Target, a HEAT repeat domain-containing protein from Verrucomicrobiota: MRISRQQKLWTAWGGCALLIAMLAIAYFSGHIQFMNPANALRSQAEPDRFDGLIYIANKGTEGRRWQYLVIQTLSNDPSPDIREMAVITLRELGKDAESMKCLRKCLATEKEAIVKEAIKDLLWQWQP

Starting nanobody (each chain numbered sequentially, with no antibody scheme): EVQLLESGGGLVQAGDSLRLSCAASGRRRRFAVMGWFRQAPGKEREFVAAISIIGDSTYYADSVKGRFTISRDNAKNTVYLQMNSLKPEDTAIYYCAASYLYRPDRVPPASFYQYWGQGTQVTVSS

Predicted structure:
Amino acid sequence: MRISRQQKLWTAWGGCALLIAMLAIAYFSGHIQFMNPANALRSQAEPDRFDGLIYIANKGTEGRRWQYLVIQTLSNDPSPDIREMAVITLRELGKDAESMKCLRKCLATEKEAIVKEAIKDLLWQWQP
Amino acid sequence: EVQLLESGGGLVQAGDSLRLSCAASGRRRRFAVMGWFRQAPGKEREFVAAISIIGDSTYYADSVKGRFTISRDNAKNTVYLQMNSLKPEDTAIYYCAASYLYRPDRVPPASFYQYWGQGTQVTVSS
């Protein structure tokens, strides 16, 4: 039982409408996060917080305006994946005394190996 | 914890083909960029090829263009390097590298990658 050509077209249009709606939702969520990573980093959803960090990191040194939030995230985020990404983000912001202070303090209390290794690697890279 | 596991290296004759694989494990979140670098004895590590997992872009060093092809299997979190028409100059340790970050407009330099494999030896005899 083959669907008619008209039904195929309507099914395709219905599928396109759903895809467009899903893309609009993703765009709006992503656009808010890209425009304001502070909101992304306050989200209870880990993927949002990860995306906020990626946005900041991709700004390079211009992302230093959010350094405080990245430091706060490294210190406090419950997810080791997010804390590791915060270390990667600090690297992209560039060597900085406040970031180094945070890295040393966080290394002393960090329990997850993936985060400890990321911190040690960055401190090694930033040695005089 | 993220690990990159290379496989497929070995000893081959000039003109032969090899296919390298690099499987990423340890974390569910996919990398945005994966690539291959190589280091011959006494030489600097050099870029070979990279693929943007998100943007469907591929990049090649001039020395391998037309002979090597990078591809991916996103379901397996794996990238492949098909190496055809191998030359003795291709002899090196091949390293897989990965990053969660991406630069859509340029080939990322080696410093862009946070994760590296241990390397797999490729030896091409004449």

All structures and effects described here were computed, and none was measured in an experiment.

## Round 1: position 114

With the starting nanobody as the baseline, Gln114→Arg in CDR3 lowered predicted affinity for the target. The mutation replaced a neutral amide with a longer, positively charged side chain. Neither version could be placed reliably on the target, so no contact explained the loss. The starting design remained the parent sequence.

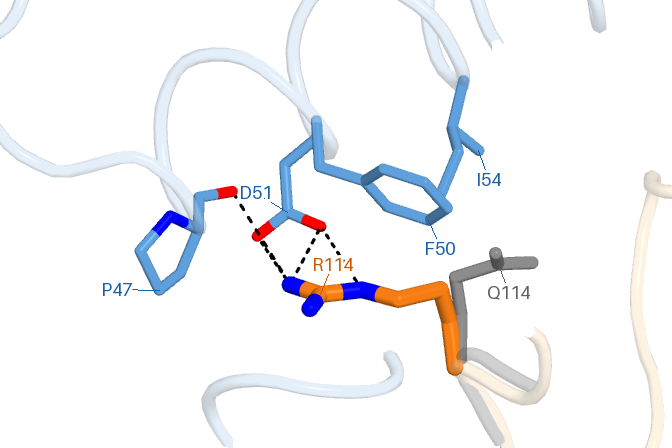
Gln114→Arg, with the old binder laid onto the new pose, showing the old side chain in gray, the new one in orange and target residues Pro47, Phe50, Asp51 and Ile54 in blue. Dashes in these pictures mark polar contacts in a single prediction; only those that persist from model to model count as bonds in the text.

## Round 2: positions 101 and 114

What Leu101→Phe and Gln114→Leu did to predicted binding, relative to the parent sequence, was reduce it. CDR3 gained an aromatic ring and traded a polar side chain for a hydrophobic one, but the binding mode stayed uncertain. Both mutations were dropped.

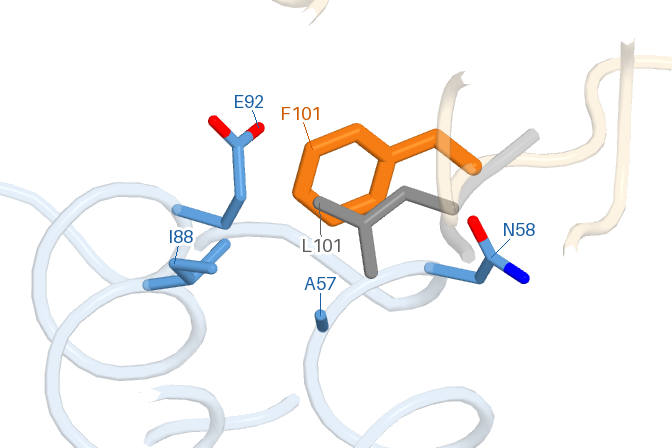
Leu101→Phe near target Ala57, Asn58, Ile88 and Glu92, with the old binder overlaid on the new pose.

## Round 3: positions 100 and 101

After Tyr100→Ser and Leu101→Trp, the modelled interface was plausibly less stable. The pair removed an aromatic ring from one CDR3 position and put a larger one next door. Without a dependable pose, there were no contacts to interpret, and the parent sequence was kept.

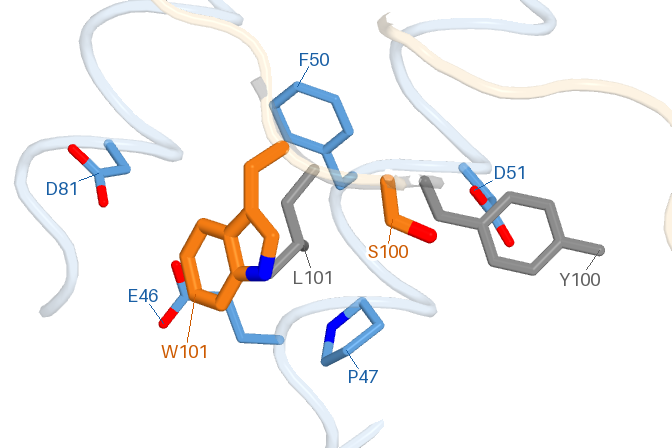
Tyr100→Ser and Leu101→Trp with target Glu46, Pro47, Phe50, Asp51 and Asp81, the old binder superimposed on the new pose.

## Round 4: position 102

The model suggested that Tyr102→Leu left affinity lower than before. This CDR3 side chain lost its ring and hydroxyl while staying hydrophobic. The nanobody's placement remained unresolved, leaving the cause open, and the mutation was discarded.

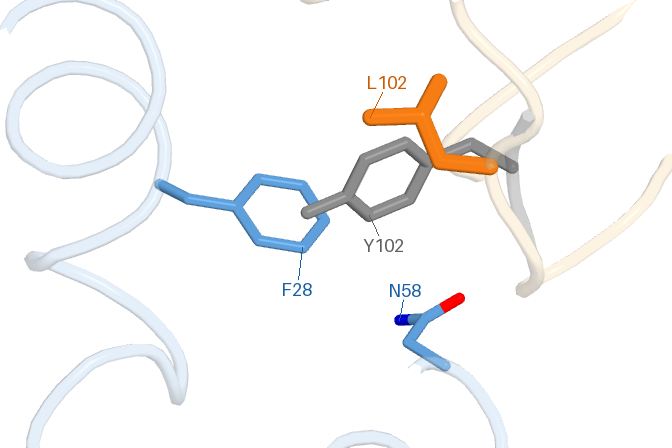
Tyr102→Leu near target Phe28 and Asn58, with the old binder overlaid on the new pose.

## Round 5: positions 29 and 101

Against the parent sequence, Arg29→Tyr in CDR1 and Leu101→Phe in CDR3 kept predicted affinity at about baseline. This variant did adopt a defined pose. Binder Tyr29 hydrogen-bonded to target Glu46 and lay against Glu46, Phe50 and Asp81, while binder Phe101 rested on target Ile54, Ala57, Ile88 and Glu92.

Aromatic rings are reasonable partners for such a partly hydrophobic surface, but these contacts brought no clear predicted gain. Neither mutation was carried forward.

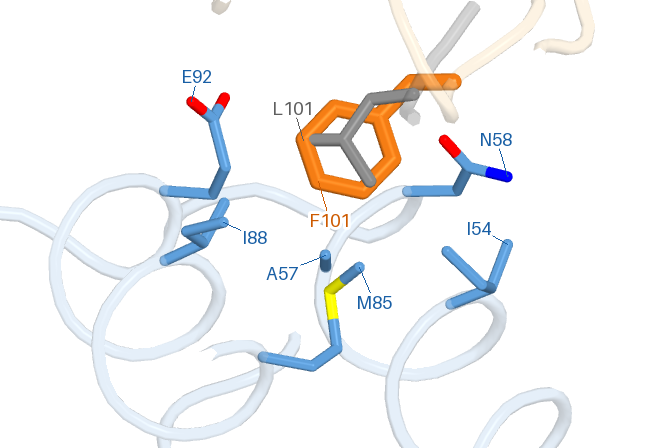
Leu101→Phe among target Ile54, Ala57, Asn58, Met85, Ile88 and Glu92.

## Round 6: position 29

The effect of Arg29→Glu on computed binding was to reduce it relative to the parent sequence. Reversing this CDR1 charge could be unfavorable near acidic target residues, although neither structure was certain enough to show such a repulsion. The binder kept Arg29.

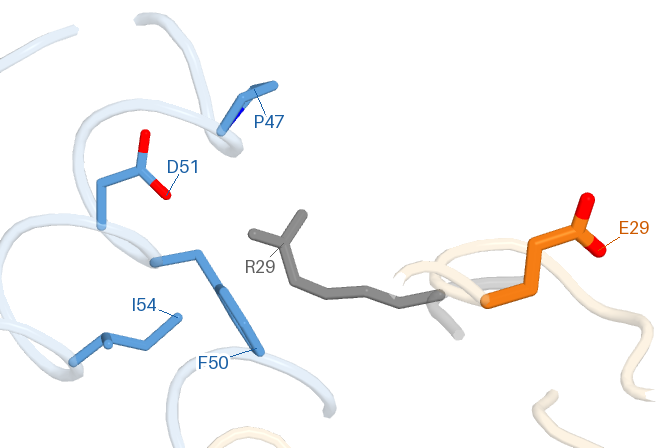
Arg29→Glu with target Pro47, Phe50, Asp51 and Ile54.

## Round 7: positions 29 and 111

The predicted interface after Arg29→Ile and Ser111→His was plausibly less stable. CDR1 lost a positive charge, and CDR3 took on an imidazole ring in place of a small hydroxyl. No trustworthy pose emerged and the two effects could not be separated, so the parent sequence stood with the loss unexplained.

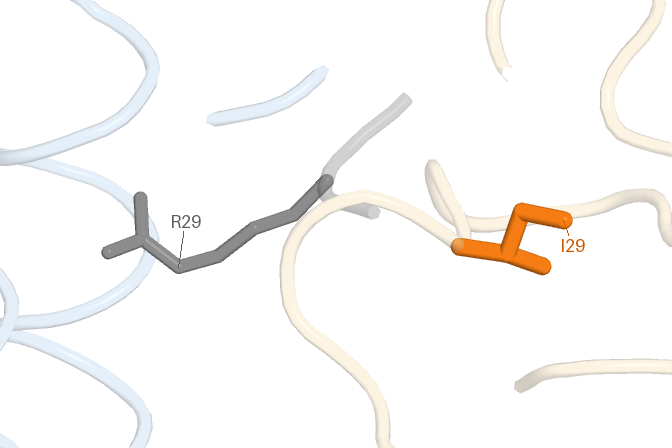
Arg29→Ile, with the old binder laid onto the new pose and no target residue near enough to draw.

## Round 8: positions 29 and 114

According to the model, Arg29→Ser with Gln114→Arg left affinity lower than before. Together they moved a positive charge from CDR1 to CDR3 without changing the net charge. The complex was again too uncertain to explain the result, and the pair was set aside.

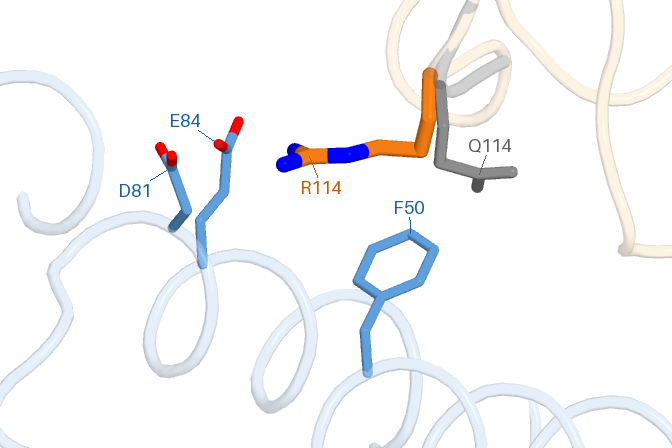
Gln114→Arg near target Phe50, Asp81 and Glu84, with the old binder superimposed on the new pose.

## Round 9: position 100

With the parent sequence as the baseline, Tyr100→Glu lowered predicted affinity. As in round 3, a variant lacking this CDR3 ring fared worse. That was consistent with a use for an aromatic side chain here, though no reliable contacts were available to confirm it. Binder Tyr100 stayed.

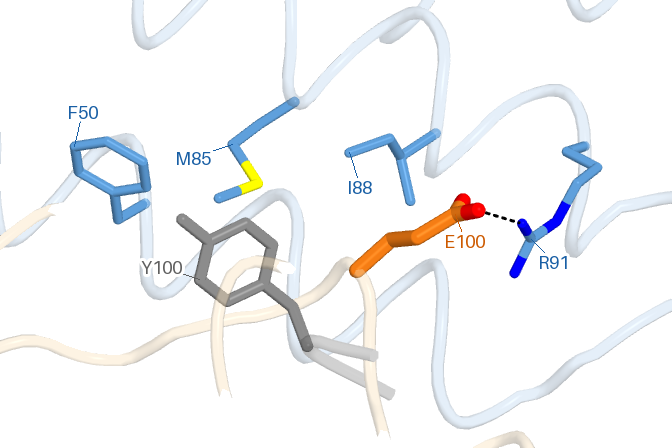
Tyr100→Glu with target Phe50, Met85, Ile88 and Arg91.

## Round 10: positions 101 and 109

What Leu101→Val and Pro109→Ser did to predicted binding was improve it greatly. Unlike the parent sequence, the variant settled into a defined pose, with binder Val101 nestled against Ala57, Asn58 and Glu92 on the target's helices. Binder Ser109 made no persistent contact with the target.

The shorter, β-branched valine may have fitted this surface more easily than leucine, while removing proline may have let CDR3 take a more suitable shape. Neither mutation was tried alone, so the gain belonged to the pair. Both entered the parent sequence.

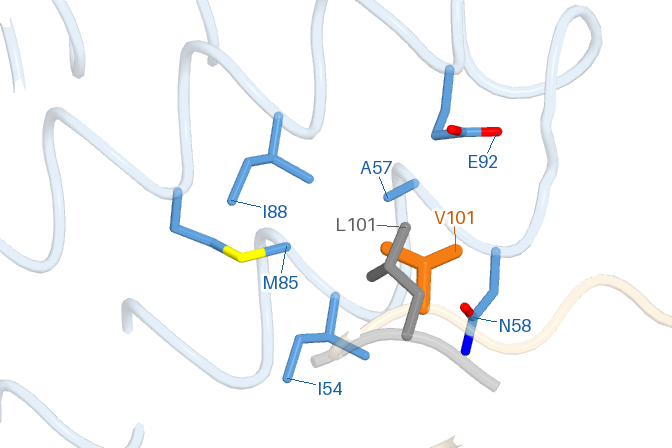
Leu101→Val among target Ile54, Ala57, Asn58, Met85, Ile88 and Glu92.

## Round 11: positions 102 and 114

After Tyr102→Asn and Gln114→Arg, the modelled interface was plausibly more stable. Binder Gln114 had leaned on target Ile88. Arg114 kept that contact, reached Ala118, formed a salt bridge with Glu84 and hydrogen-bonded to the backbone of the target's own Ile114. Binder residue 102 made a backbone hydrogen bond to target Asn58 with either side chain. In CDR1, Arg27 and Arg28 gained salt bridges to target Glu46, while Arg29 lost its hold on target Phe50 and Asp51.

Arginine's long stem and charged tip appeared well suited to a hydrophobic patch bordered by an acid, though its contribution was not isolated. Variants carrying it had fared worse in rounds 1 and 8, so any benefit may have depended on the round 10 mutations or on Asn102. Both new mutations were carried forward.

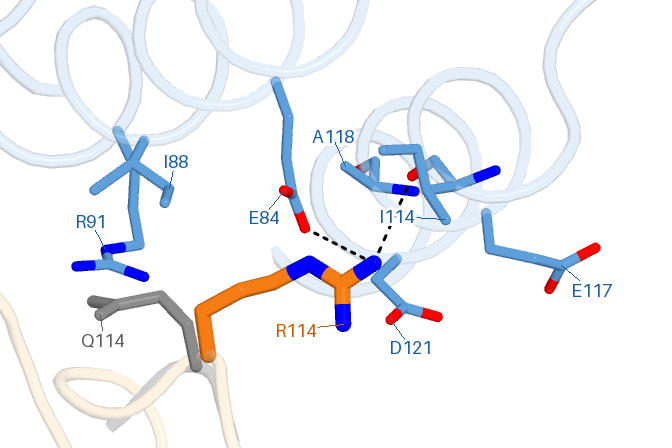
Gln114→Arg with target Glu84, Ile88, Arg91, Ile114, Glu117, Ala118 and Asp121.

## Round 12: positions 27 and 103

The model suggested that Arg27→His and Arg103→Asn left affinity far lower than before. Binder Arg27 had formed salt bridges with target Glu46 and Asp81, whereas His27 found no lasting partner. Binder Arg103 had lain along target Asn58, Gly60 and Glu92 and paired with the Glu92 charge, but Asn103 only grazed that glutamate.

The pose also shifted. Binder Val101 and Phe112 lost their packing against target Asn58 and Glu92, respectively, and binder Tyr115 lost its hydrogen bond to target Glu84. Shorter, largely neutral side chains probably could not anchor the loops to these acidic residues, though each mutation's share was unknown. Both arginines were retained.

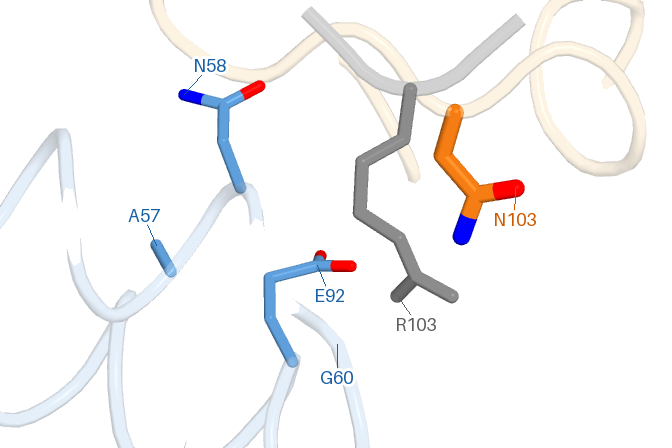
Arg103→Asn with target Ala57, Asn58, Gly60 and Glu92.

## Round 13: position 112

Compared with the parent sequence, Phe112→Tyr in CDR3 sharply lowered predicted affinity. The backbone hydrogen bond to target Arg91 survived, but the packing against Glu92 did not. CDR1 also rearranged: Arg27 and Arg28 lost their salt bridges to target Glu46, Arg27 gained contacts with target Asp81 and Glu84, and Arg29 returned to target Phe50.

The added hydroxyl may have kept the ring from sitting as phenylalanine did, although the contacts only partly explained so large a loss. The parent sequence was unchanged.

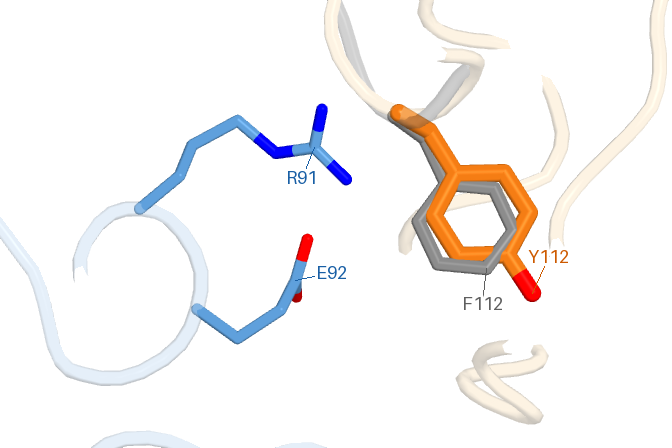
Phe112→Tyr beside target Arg91 and Glu92.

## Round 14: position 52

The effect of Ser52→Asn in CDR2 was to improve predicted binding over the parent sequence. Neither side chain touched the target consistently, and the contact changes lay in CDR1. Arg29 regained its packing against target Phe50 and its salt bridge with Asp51, Arg27 settled against target Asp81, and Arg28 released target Glu46 and Phe50.

An indirect effect on loop positioning was possible, but no direct contact accounted for the gain. Asn52 joined the parent sequence.

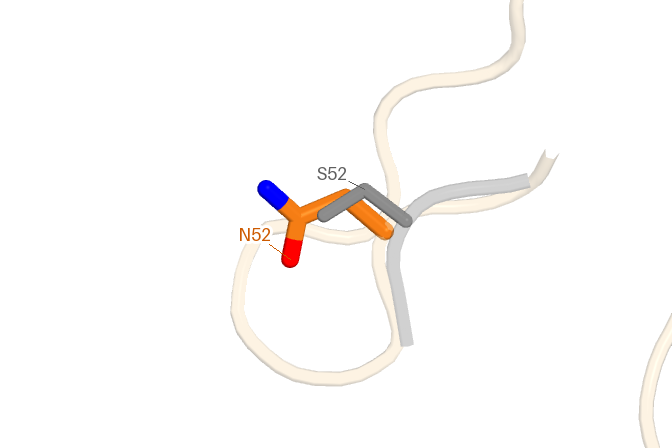
Ser52→Asn, with no target residue close enough to be shown.

## Round 15: position 112

The computed interface after Phe112→Leu was plausibly less stable. Like tyrosine, leucine preserved the backbone hydrogen bond to target Arg91 but gave up the packing against Glu92. Binder Val101 also lost contact with target Asn58. Since both a more polar ring and an aliphatic side chain fared worse, the position seemed to prefer phenylalanine's flat, nonpolar ring. The mutation was dropped.

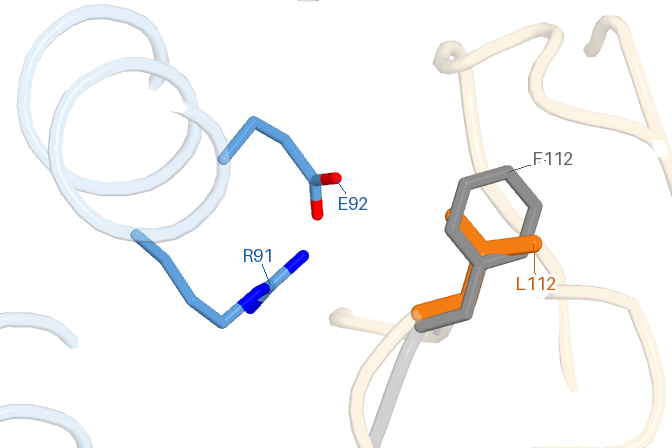
Phe112→Leu beside target Arg91 and Glu92.

## The resulting design

The best design came from round 14 and carried Ser52→Asn, Leu101→Val, Tyr102→Asn, Pro109→Ser and Gln114→Arg. It was predicted to bind far better than the starting nanobody, with a confidently modelled interface.

Final sequence: EVQLLESGGGLVQAGDSLRLSCAASGRRRRFAVMGWFRQAPGKEREFVAAINIIGDSTYYADSVKGRFTISRDNAKNTVYLQMNSLKPEDTAIYYCAASYVNRPDRVPSASFYRYWGQGTQVTVSS

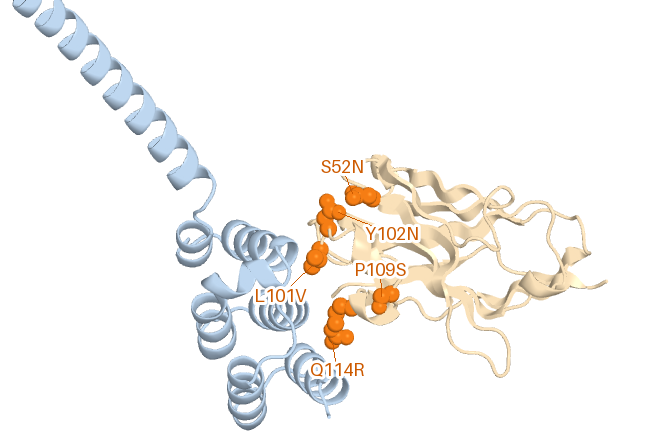
The whole final complex, with the target in pale blue, the binder in pale orange and the side chains that differ from the start as orange spheres.

## What the predictions favored

The predictions favored long, positively charged binder side chains facing the acids on the target's helices. In the final complex, Arg27 paired with target Asp81 and Glu84, Arg29 with Asp51, Arg103 and Arg106 with Glu92, and Arg114 with Glu84. Binder Arg106 also sat near the like charge of target Arg91, a reason to place any further positive charge carefully.

Packing came mainly from CDR3, with aromatic side chains at 100, 112 and 115 and a compact hydrophobic one at 101. Tyr100 covered target Phe50, Ile54 and Met85, Val101 met Ala57, Asn58 and Glu92, Phe112 rested on Glu92, and Tyr115 lay against Ile88 while hydrogen-bonding to Glu84. Backbone hydrogen bonds tied binder Asn102 to target Asn58, and binder Ser111 and Phe112 to target Arg91. Away from direct contact, Asn52 was favored, as was Ser109 in combination with Val101.

The predictions argued against replacing binder Phe112 even conservatively, exchanging Tyr100 for a small polar or acidic residue, making position 29 acidic, or removing Arg27 and Arg103 together.